# A minibinder at a tyrosine-bearing helix of a putative nitroreductase

A tyrosine on one helix of the target, a putative NAD(P)H nitroreductase from Actinomycetes, is the landmark of this binding site. Its ring offers a broad surface for packing, and its hydroxyl can form a hydrogen bond. The binder is a helical protein of 65 residues. All structures and outcomes described here are computational predictions, assessed at the interface rather than measured.

Target sequence: MDVMTAILTRRSVHTLRAPAPSDAEFTYLLKGAAAAPDHGGLRPWRWIMLRDTALEELGARLAAEADPGSRRRGADTTVPLKAVLVFSPTAEHRVPEWEQLAAASSVAYGLMLLLHARGFGSIWRTGRLCESPGARELLGVGPGERLLGALDIGTPEASVRPARRSRPDVSGRVQRLRPRRAAGAVGAADG

Starting binder: VDSDEIFRVLEEILESNSDPEHFLRFYRFIKDTGDFEELSPEEKARFFAMYAEWLAEQAAAAAAR

Predicted starting complex, target first:
Amino acid sequence: MDVMTAILTRRSVHTLRAPAPSDAEFTYLLKGAAAAPDHGGLRPWRWIMLRDTALEELGARLAAEADPGSRRRGADTTVPLKAVLVFSPTAEHRVPEWEQLAAASSVAYGLMLLLHARGFGSIWRTGRLCESPGARELLGVGPGERLLGALDIGTPEASVRPARRSRPDVSGRVQRLRPRRAAGAVGAADG
Amino acid sequence: VDSDEIFRVLEEILESNSDPEHFLRFYRFIKDTGDFEELSPEEKARFFAMYAEWLAEQAAAAAAR
């Protein structure tokens, strides 16, 4: 699958079944995704694989924290794999934290493309999981680390037939800079 | 390419699945990425031999039922 086709056919897949990639296959794909730009080579991320009873425990902790009558559930525990992304920046480094965050996000997106090209579906979840004290405790999230969410990963249902997405309109998002002469603002208008 | 890693993944696919489609998806992926091309002729032969052996095991299991 070429890169343009992967980008235009990848979808957030909400219904995911077994199989999911094994830990070995996930690691194999992650090694490809880890080639993303990463200033300083810091790899400011780690992945925690949740399956079976670990998923149930995460779900129980999120459910215990939900407000009564909440319209949103906790983590989806029916997926075959939840791969949690932990942002693990190097503190006080010459590479600022926002560049480290960009590196972690780039790895996650690259992995989603590779999972899709391999024949898996995924969806990146960032909701209440990222703010959950129970999830942080279960997952061993340390000081200075953050949950960037999780990928729910599995096999898409065969009845789903996604078309290629239309390419978004990017008009107004690209500007060629046309600087004026430096001898003061011509026309004296500010603004 | 790390061939030991490819063979570990193949082993896990064949051990955990009864549907040949999972092998075919993995094979197509590593062929498209060029990782399969980087295998030696002996490694390519081993790759298909593992699949052929797995198919024979599936057929023998079906016949025993």
């Amino acid at each position: 699958m070429d890169v343009m086709t992967a980008i235009l056919t990848r979808r957030s897949v909400h219904t995911l079944r077994a199989p999911a990639p094994s830990d070995a296959e996930f690691t194999y794909l992650l090694k490809g995704a880890a080639a993303a730009p990463d200033h300083g080579g810091l790899r400011p991320w780690r992945w925690i694989m949740l399956r079976d009873t670990a998923l149930e425990e995460l779900g129980a902790r999120l459910a215990a924290e939900a407000d009564p009558g909440s319209r949103r559930r906790g983590a989806d525990t029916t997926v075959p794999l939840k791969a949690v992304l932990v942002f693990s920046p190097t503190a006080e480094h010459r590479v600022p934290e926002w560049e480290q965050l960009a590196a972690a996000s780039s790895v996650a997106y690259g992995l989603m493309l590779l999972l899709h090209a391999r024949g898996f579906g995924s969806i990146w979840r960032t909701g209440r999981l990222c703010e959950s004290p129970g999830a942080r405790e279960l997952l061993g999230v340390g000081p200075g680390e953050r949950l960037l969410g999780a990928l729910d990963i599995g096999t898409p249902e065969a009845s789903v037939r996604p078309a290629r997405r239309s390419r978004p309109d990017v008009s107004g998002r690209v500007q060629r800079l046309r600087p004026r002469r430096a001898a003061g603002a011509v026309g004296a208008a500010d603004g | 390419v790390d061939s030991d890693e490819i063979f570990r993944v193949l082993e896990e696919i064949l051990e955990s699945n009864s549907d040949p489609e999972h092998f075919l998806r993995f094979y197509r992926f590593i062929k498209d990425t060029g990782d399969f091309e980087e295998l030696s002729p002996e490694e390519k032969a081993r790759f298909f031999a593992m699949y052929a052996e797995w198919l024979a095991e599936q057929a023998a299991a079906a016949a025993a039922r």

The tyrosine is target Y28. Binder helix 1 lies against it and against the nearby target residues S22, A24, E25 and K31. Binder helix 2 meets both Y28 and a second target helix that carries L114, A117 and R118. Mutations always refer to the binder, and each variant is compared with the parent, the best design up to that point.

## Helix 2 and the patch beside Y28

The variant R25W/F29Y scores below the parent and is set aside. Binder F29 packs against target Y28, L29, L114, A117 and R118, a largely nonpolar patch. A tyrosine keeps these contacts except for L114. Binder R25 only grazes target R118, G119 and T155, whereas W25 rests on G119. Binder H22 also gains hydrogen bonds to target R118 and T155 and packs against F120, so new contacts alone do not make a better design. The added hydroxyl may suit the patch poorly, but either mutation could be responsible.

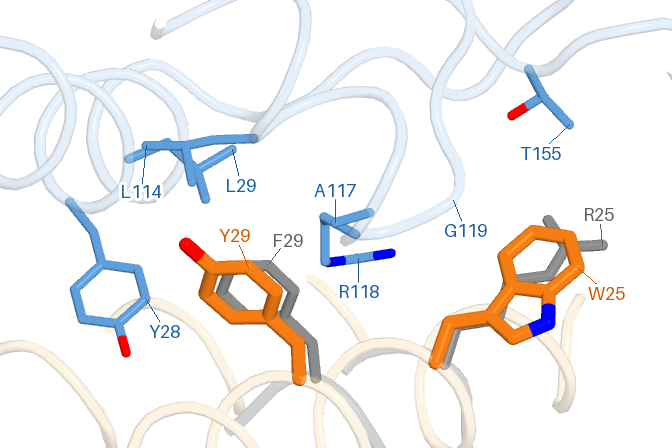
R25W/F29Y near target Y28, L29, L114, R118 and G119, with old side chains in gray, new ones in orange and target residues in blue. Each close-up shows one of several predicted models, with close polar atoms joined by dashes; only those that persist from model to model count as bonds in the text.

## Helix 1 near S22

E12D outperforms the parent in silico and becomes the new parent. Both glutamate and aspartate hydrogen-bond to target S22 and pack against it, so the contacts do not explain the gain. Aspartate is shorter by one methylene group, and it may hold the same bond with less flexibility to give up.

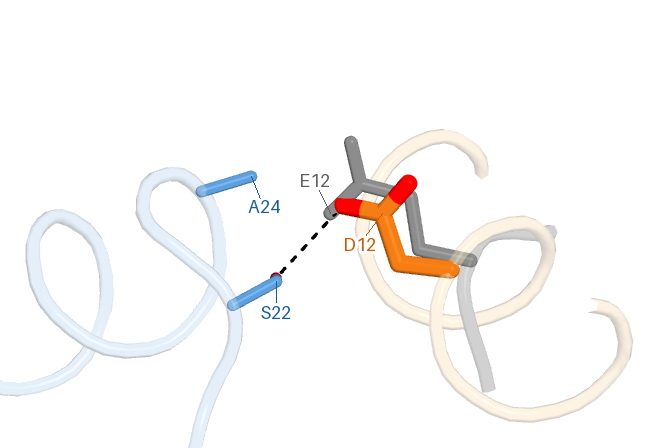
E12D beside target S22 and A24.

Next door, E11R scores about level with the parent and is not kept. Neither side chain has a lasting contact with the target, which probably explains why even a charge reversal matters so little.

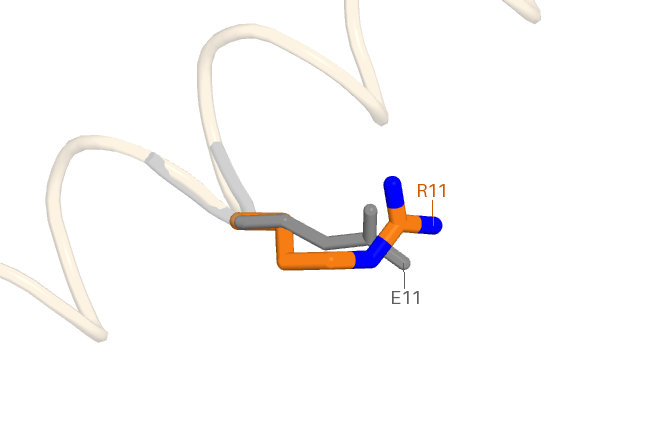
E11R, with no target residue close enough to be drawn.

## The surface from A24 to R118

F26K/D32G scores far below the parent. In the parent, binder F26 lies against target Y28 and R118, and binder D32 hydrogen-bonds to the backbone of target M1. The variant has no reliably predicted binding arrangement, so its contacts cannot be read. Lysine puts a positive charge where a ring met an arginine, while glycine removes a hydrogen-bonding side chain and tends to loosen helices. Both are plausible costs, and this variant cannot separate them.

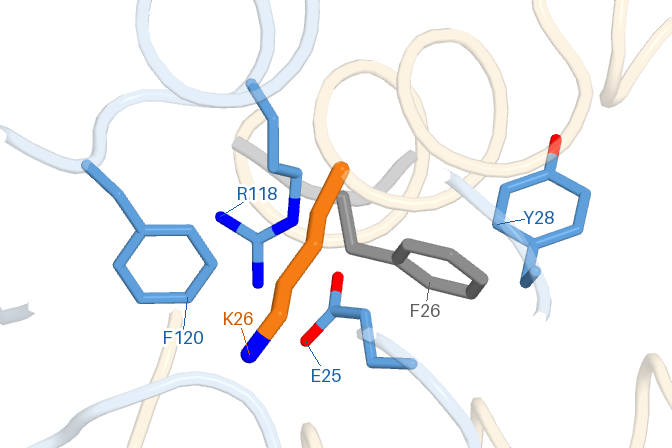
F26K near target E25, Y28, R118 and F120, with the variant overlaid on the earlier design's pose.

The single mutation V9H also underperforms in silico by a wide margin. Binder V9 fits against target A24 and E25, and with histidine there the prediction no longer settles on a placement. A compact nonpolar side chain lets helices approach closely, especially opposite an alanine. The larger, more polar imidazole probably does not fit that space.

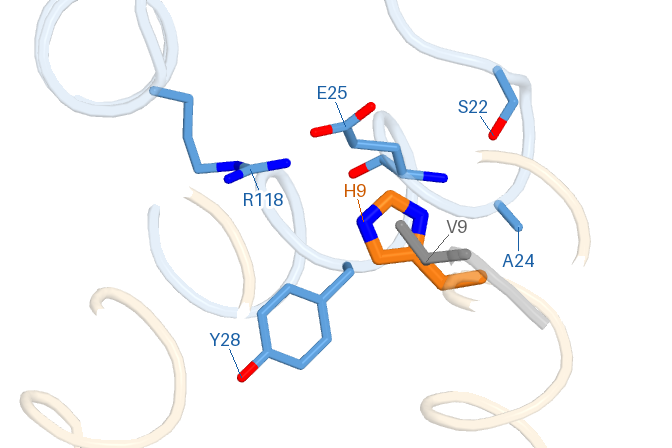
V9H among target S22, A24, E25, Y28 and R118.

With F29N, the design scores far below the parent. The phenyl ring spans the patch from target Y28 and L29 to L114, A117 and R118, whereas the asparagine variant cannot be placed with any certainty. A small amide would cover less of this surface, and leucine and alanine side chains cannot replace its hydrogen bonds to water. Since the mutation comes alone, it shows that the predicted interface depends on position 29.

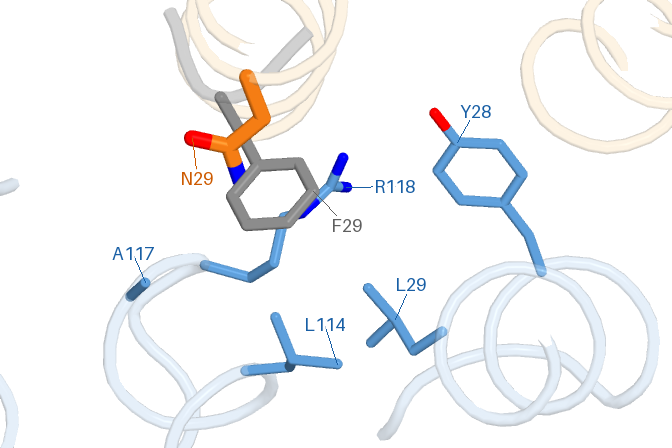
F29N facing target Y28, L29, L114, A117 and R118.

R8A/D35E underperforms the parent in silico. Binder R8 packs on target A24, a contact that alanine does not sustain. In the loop after helix 2, E35 preserves the hydrogen bond that D35 makes to target Y28 and adds packing against it. Elsewhere, binder I30 loses its contact with Y28, and binder H22 gains one with target T155. The lost packing may outweigh the additions, though neither mutation can be singled out.

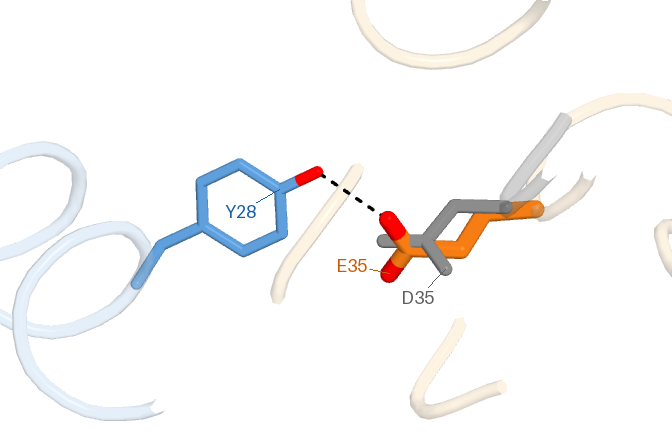
D35E next to target Y28.

F26T scores far below the parent, which stays as it is. The phenylalanine's contacts with target Y28 and R118 give way to a model with no dependable binding position. Threonine is too short to fill the space of a ring, and its branched side chain is less comfortable in a helix. Changing position 26 is therefore enough to disrupt the prediction even with binder D32 intact, probably through lost packing.

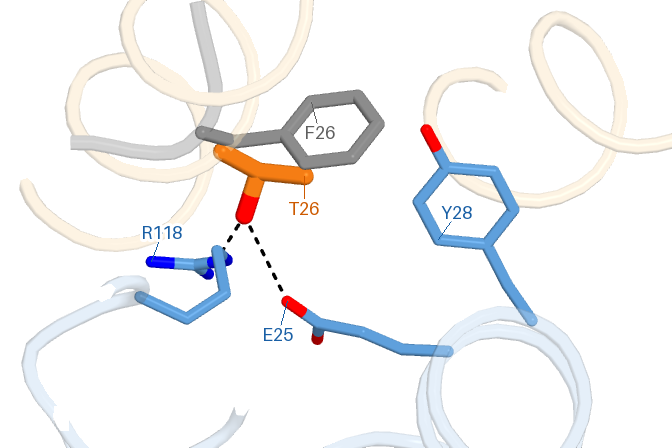
F26T near target E25, Y28 and R118.

## The rim near A20 and G119, and its surroundings

S16Q/R25K scores above the parent and is carried forward along with E12D. Binder S16 has no regular partner on the target, while the longer Q16 just reaches target A20 and S22. K25 brushes target R118 and G119 much as R25 does, but no longer T155. Such light contacts do not account for the gain, and the credit belongs to the pair. Glutamine generally favors a helix more than serine does, which may contribute, and lysine retains the positive charge.

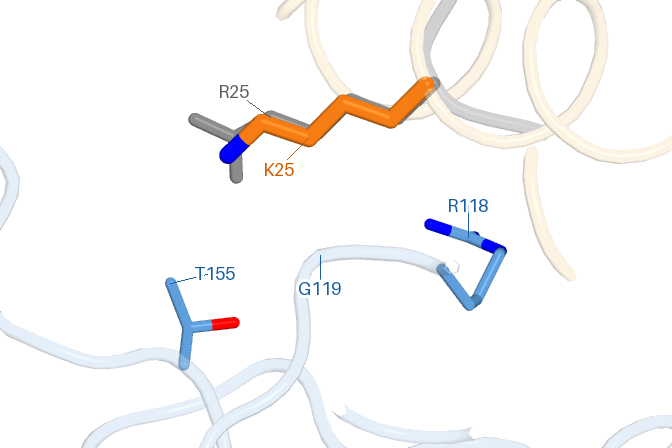
R25K beside target R118, G119 and T155.

For F7L/E15A, the design scores roughly even with the parent, and the mutations are dropped. Both positions lie in helix 1, and neither engages the target consistently before or after. Trimming these side chains appears to leave the interface undisturbed.

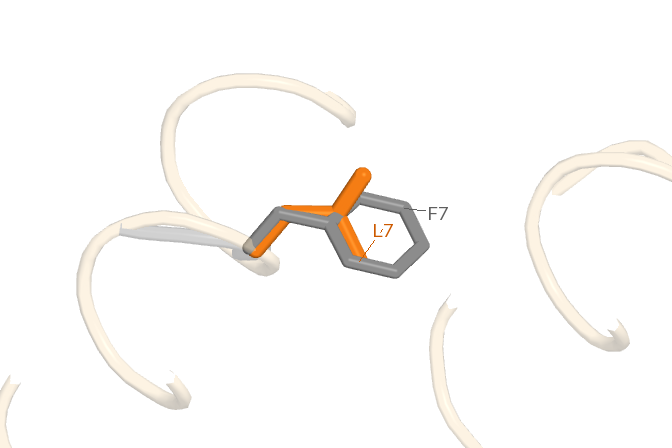
F7L, with no target residue near enough to appear.

K25E/F29Y underperforms heavily in silico. In the parent, binder K25 lightly meets target R118 and G119, and binder F29 covers the nonpolar patch. The variant yields no trustworthy model of the complex. F29Y still gives a defined arrangement in the earlier pairing with R25W, so the charge reversal may add to the damage here, although the parent has also changed since then. Both tyrosine variants score below their parents, but neither tests tyrosine alone.

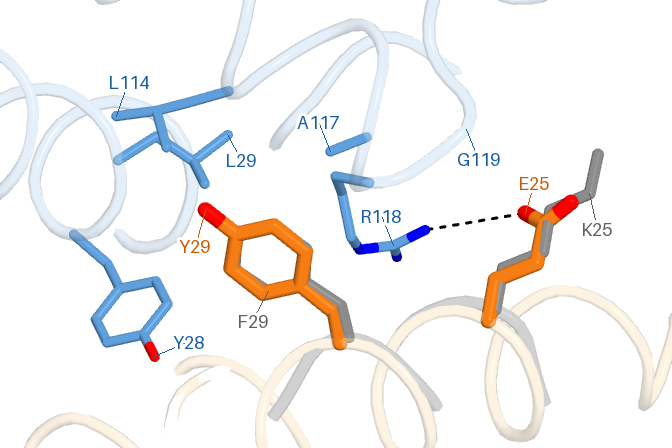
K25E/F29Y near target Y28, L29, L114, A117, R118 and G119.

## The flanks of Y28 and the binder's periphery

D35R scores far below the parent. Binder D35 hydrogen-bonds to target Y28, and with arginine the binder's position becomes uncertain. A carboxylate can accept a hydrogen bond from the tyrosine hydroxyl, whereas arginine is a long, positively charged donor. Since glutamate keeps the bond in R8A/D35E, the position seems to call for an acceptor.

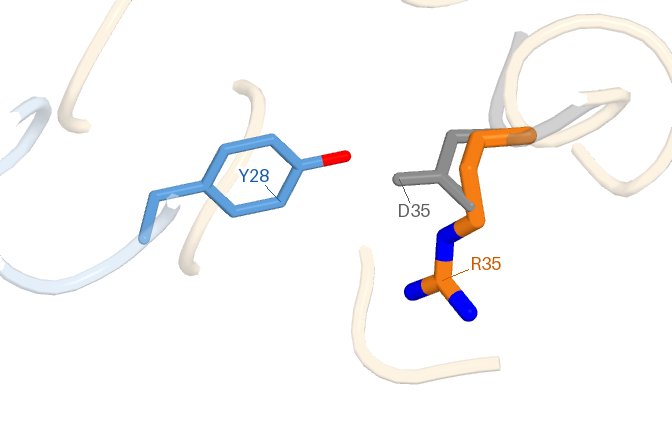
D35R beside target Y28.

The pair I13V/E43D scores on a par with the parent and is not adopted. Binder residue 13 skims target E25 and R118 as either isoleucine or valine, and residue 43, in helix 3, has no stable target contact in either form. Other contacts shift: binder Q16 packs on target P19 and hydrogen-bonds to the backbone of A20, binder H22 meets target F120, and binder N17 leaves P19. This rearrangement of the rim brings no net predicted benefit.

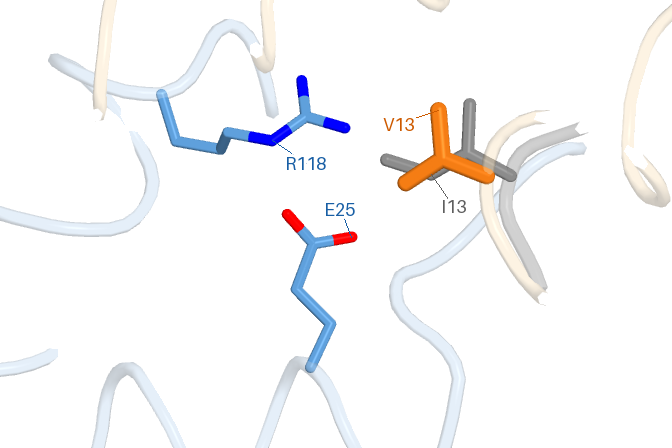
I13V near target E25 and R118.

F29W underperforms the parent in silico by a large amount. Phenylalanine sits against target Y28, L29, L114, A117 and R118, but no convincing binding arrangement emerges with tryptophan. Being aromatic is evidently not enough. Together with the asparagine and tyrosine variants, this suggests a space that suits a plain phenyl ring, with little tolerance for a change in size or for polar groups.

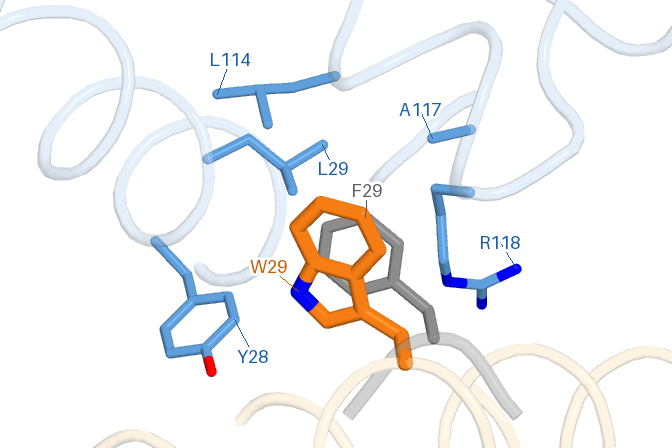
F29W facing target Y28, L29, L114, A117 and R118.

A56R scores about the same as the parent, so alanine stays. This helix 3 position makes no persistent contact with the target as either residue, and the added bulk and charge presumably face solvent.

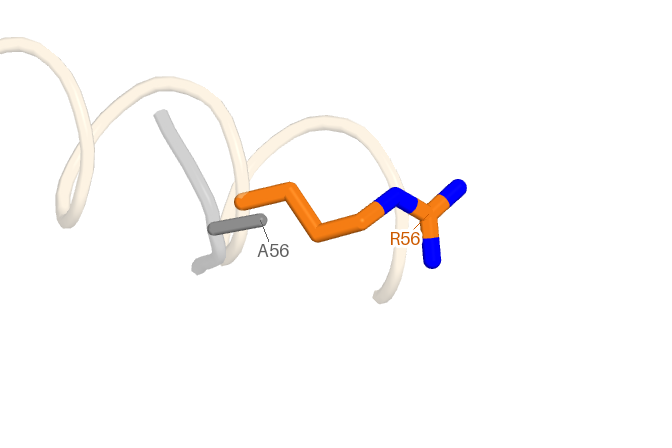
A56R, with no target residue within drawing range.

E5Y/F26L scores far below the parent. Binder E5 packs on target Y28 and K31 and forms a salt bridge with K31, while binder F26 in this parent packs on target R118. The variant's placement is too uncertain for its contacts to be described. Tyrosine cannot make the salt bridge, and leucine lacks a flat aromatic face to lay against arginine. The result agrees with the other replacements of F26, but the share due to E5Y is unknown.

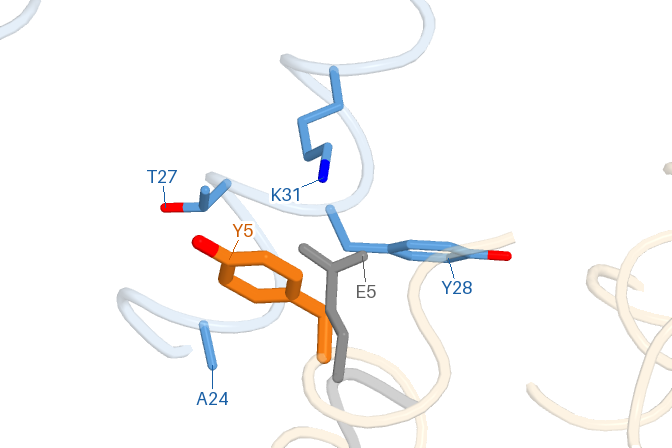
E5Y near target A24, T27, Y28 and K31.

## What the predictions favor at this site

The best design is E12D/S16Q/R25K. It scores far above the starting binder, and its interface is predicted with confidence.

Final binder: VDSDEIFRVLEDILEQNSDPEHFLKFYRFIKDTGDFEELSPEEKARFFAMYAEWLAEQAAAAAAR

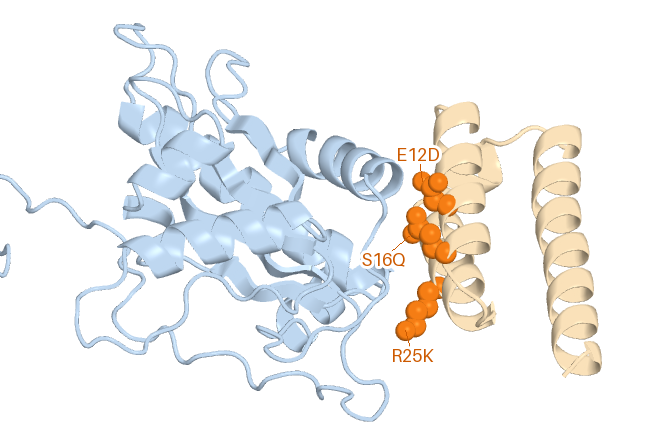
The whole final complex, with the target in pale blue, the binder in pale orange and side chains that differ from the start as orange spheres.

The predictions favor a nonpolar center with closely matched side chains. Binder position 29 needs phenylalanine for the patch formed by target Y28, L29, L114, A117 and R118. Position 26 also does best with phenylalanine, against target R118, and position 9 with a compact valine against target A24 and E25. Binder I6 and I30 add packing on Y28, though neither is varied here.

Around this center, the favored design places acidic side chains opposite hydrogen-bond donors: binder D35 at target Y28, D12 at S22, E5 at K31 and D32 at the backbone of M1. Single mutations support the aspartates at 12 and 35, while the evidence for E5, D32 and the R8 contact with target A24 comes only from paired changes. At the rim, Q16 and K25 are favored together. The changes tried at binder positions 7, 11, 13, 15, 43 and 56 make little difference.

For predicted binding, the changes to avoid are a smaller polar residue or a larger ring at 29, loss of the ring at 26, a bulky polar residue at 9 and a positive charge at 35.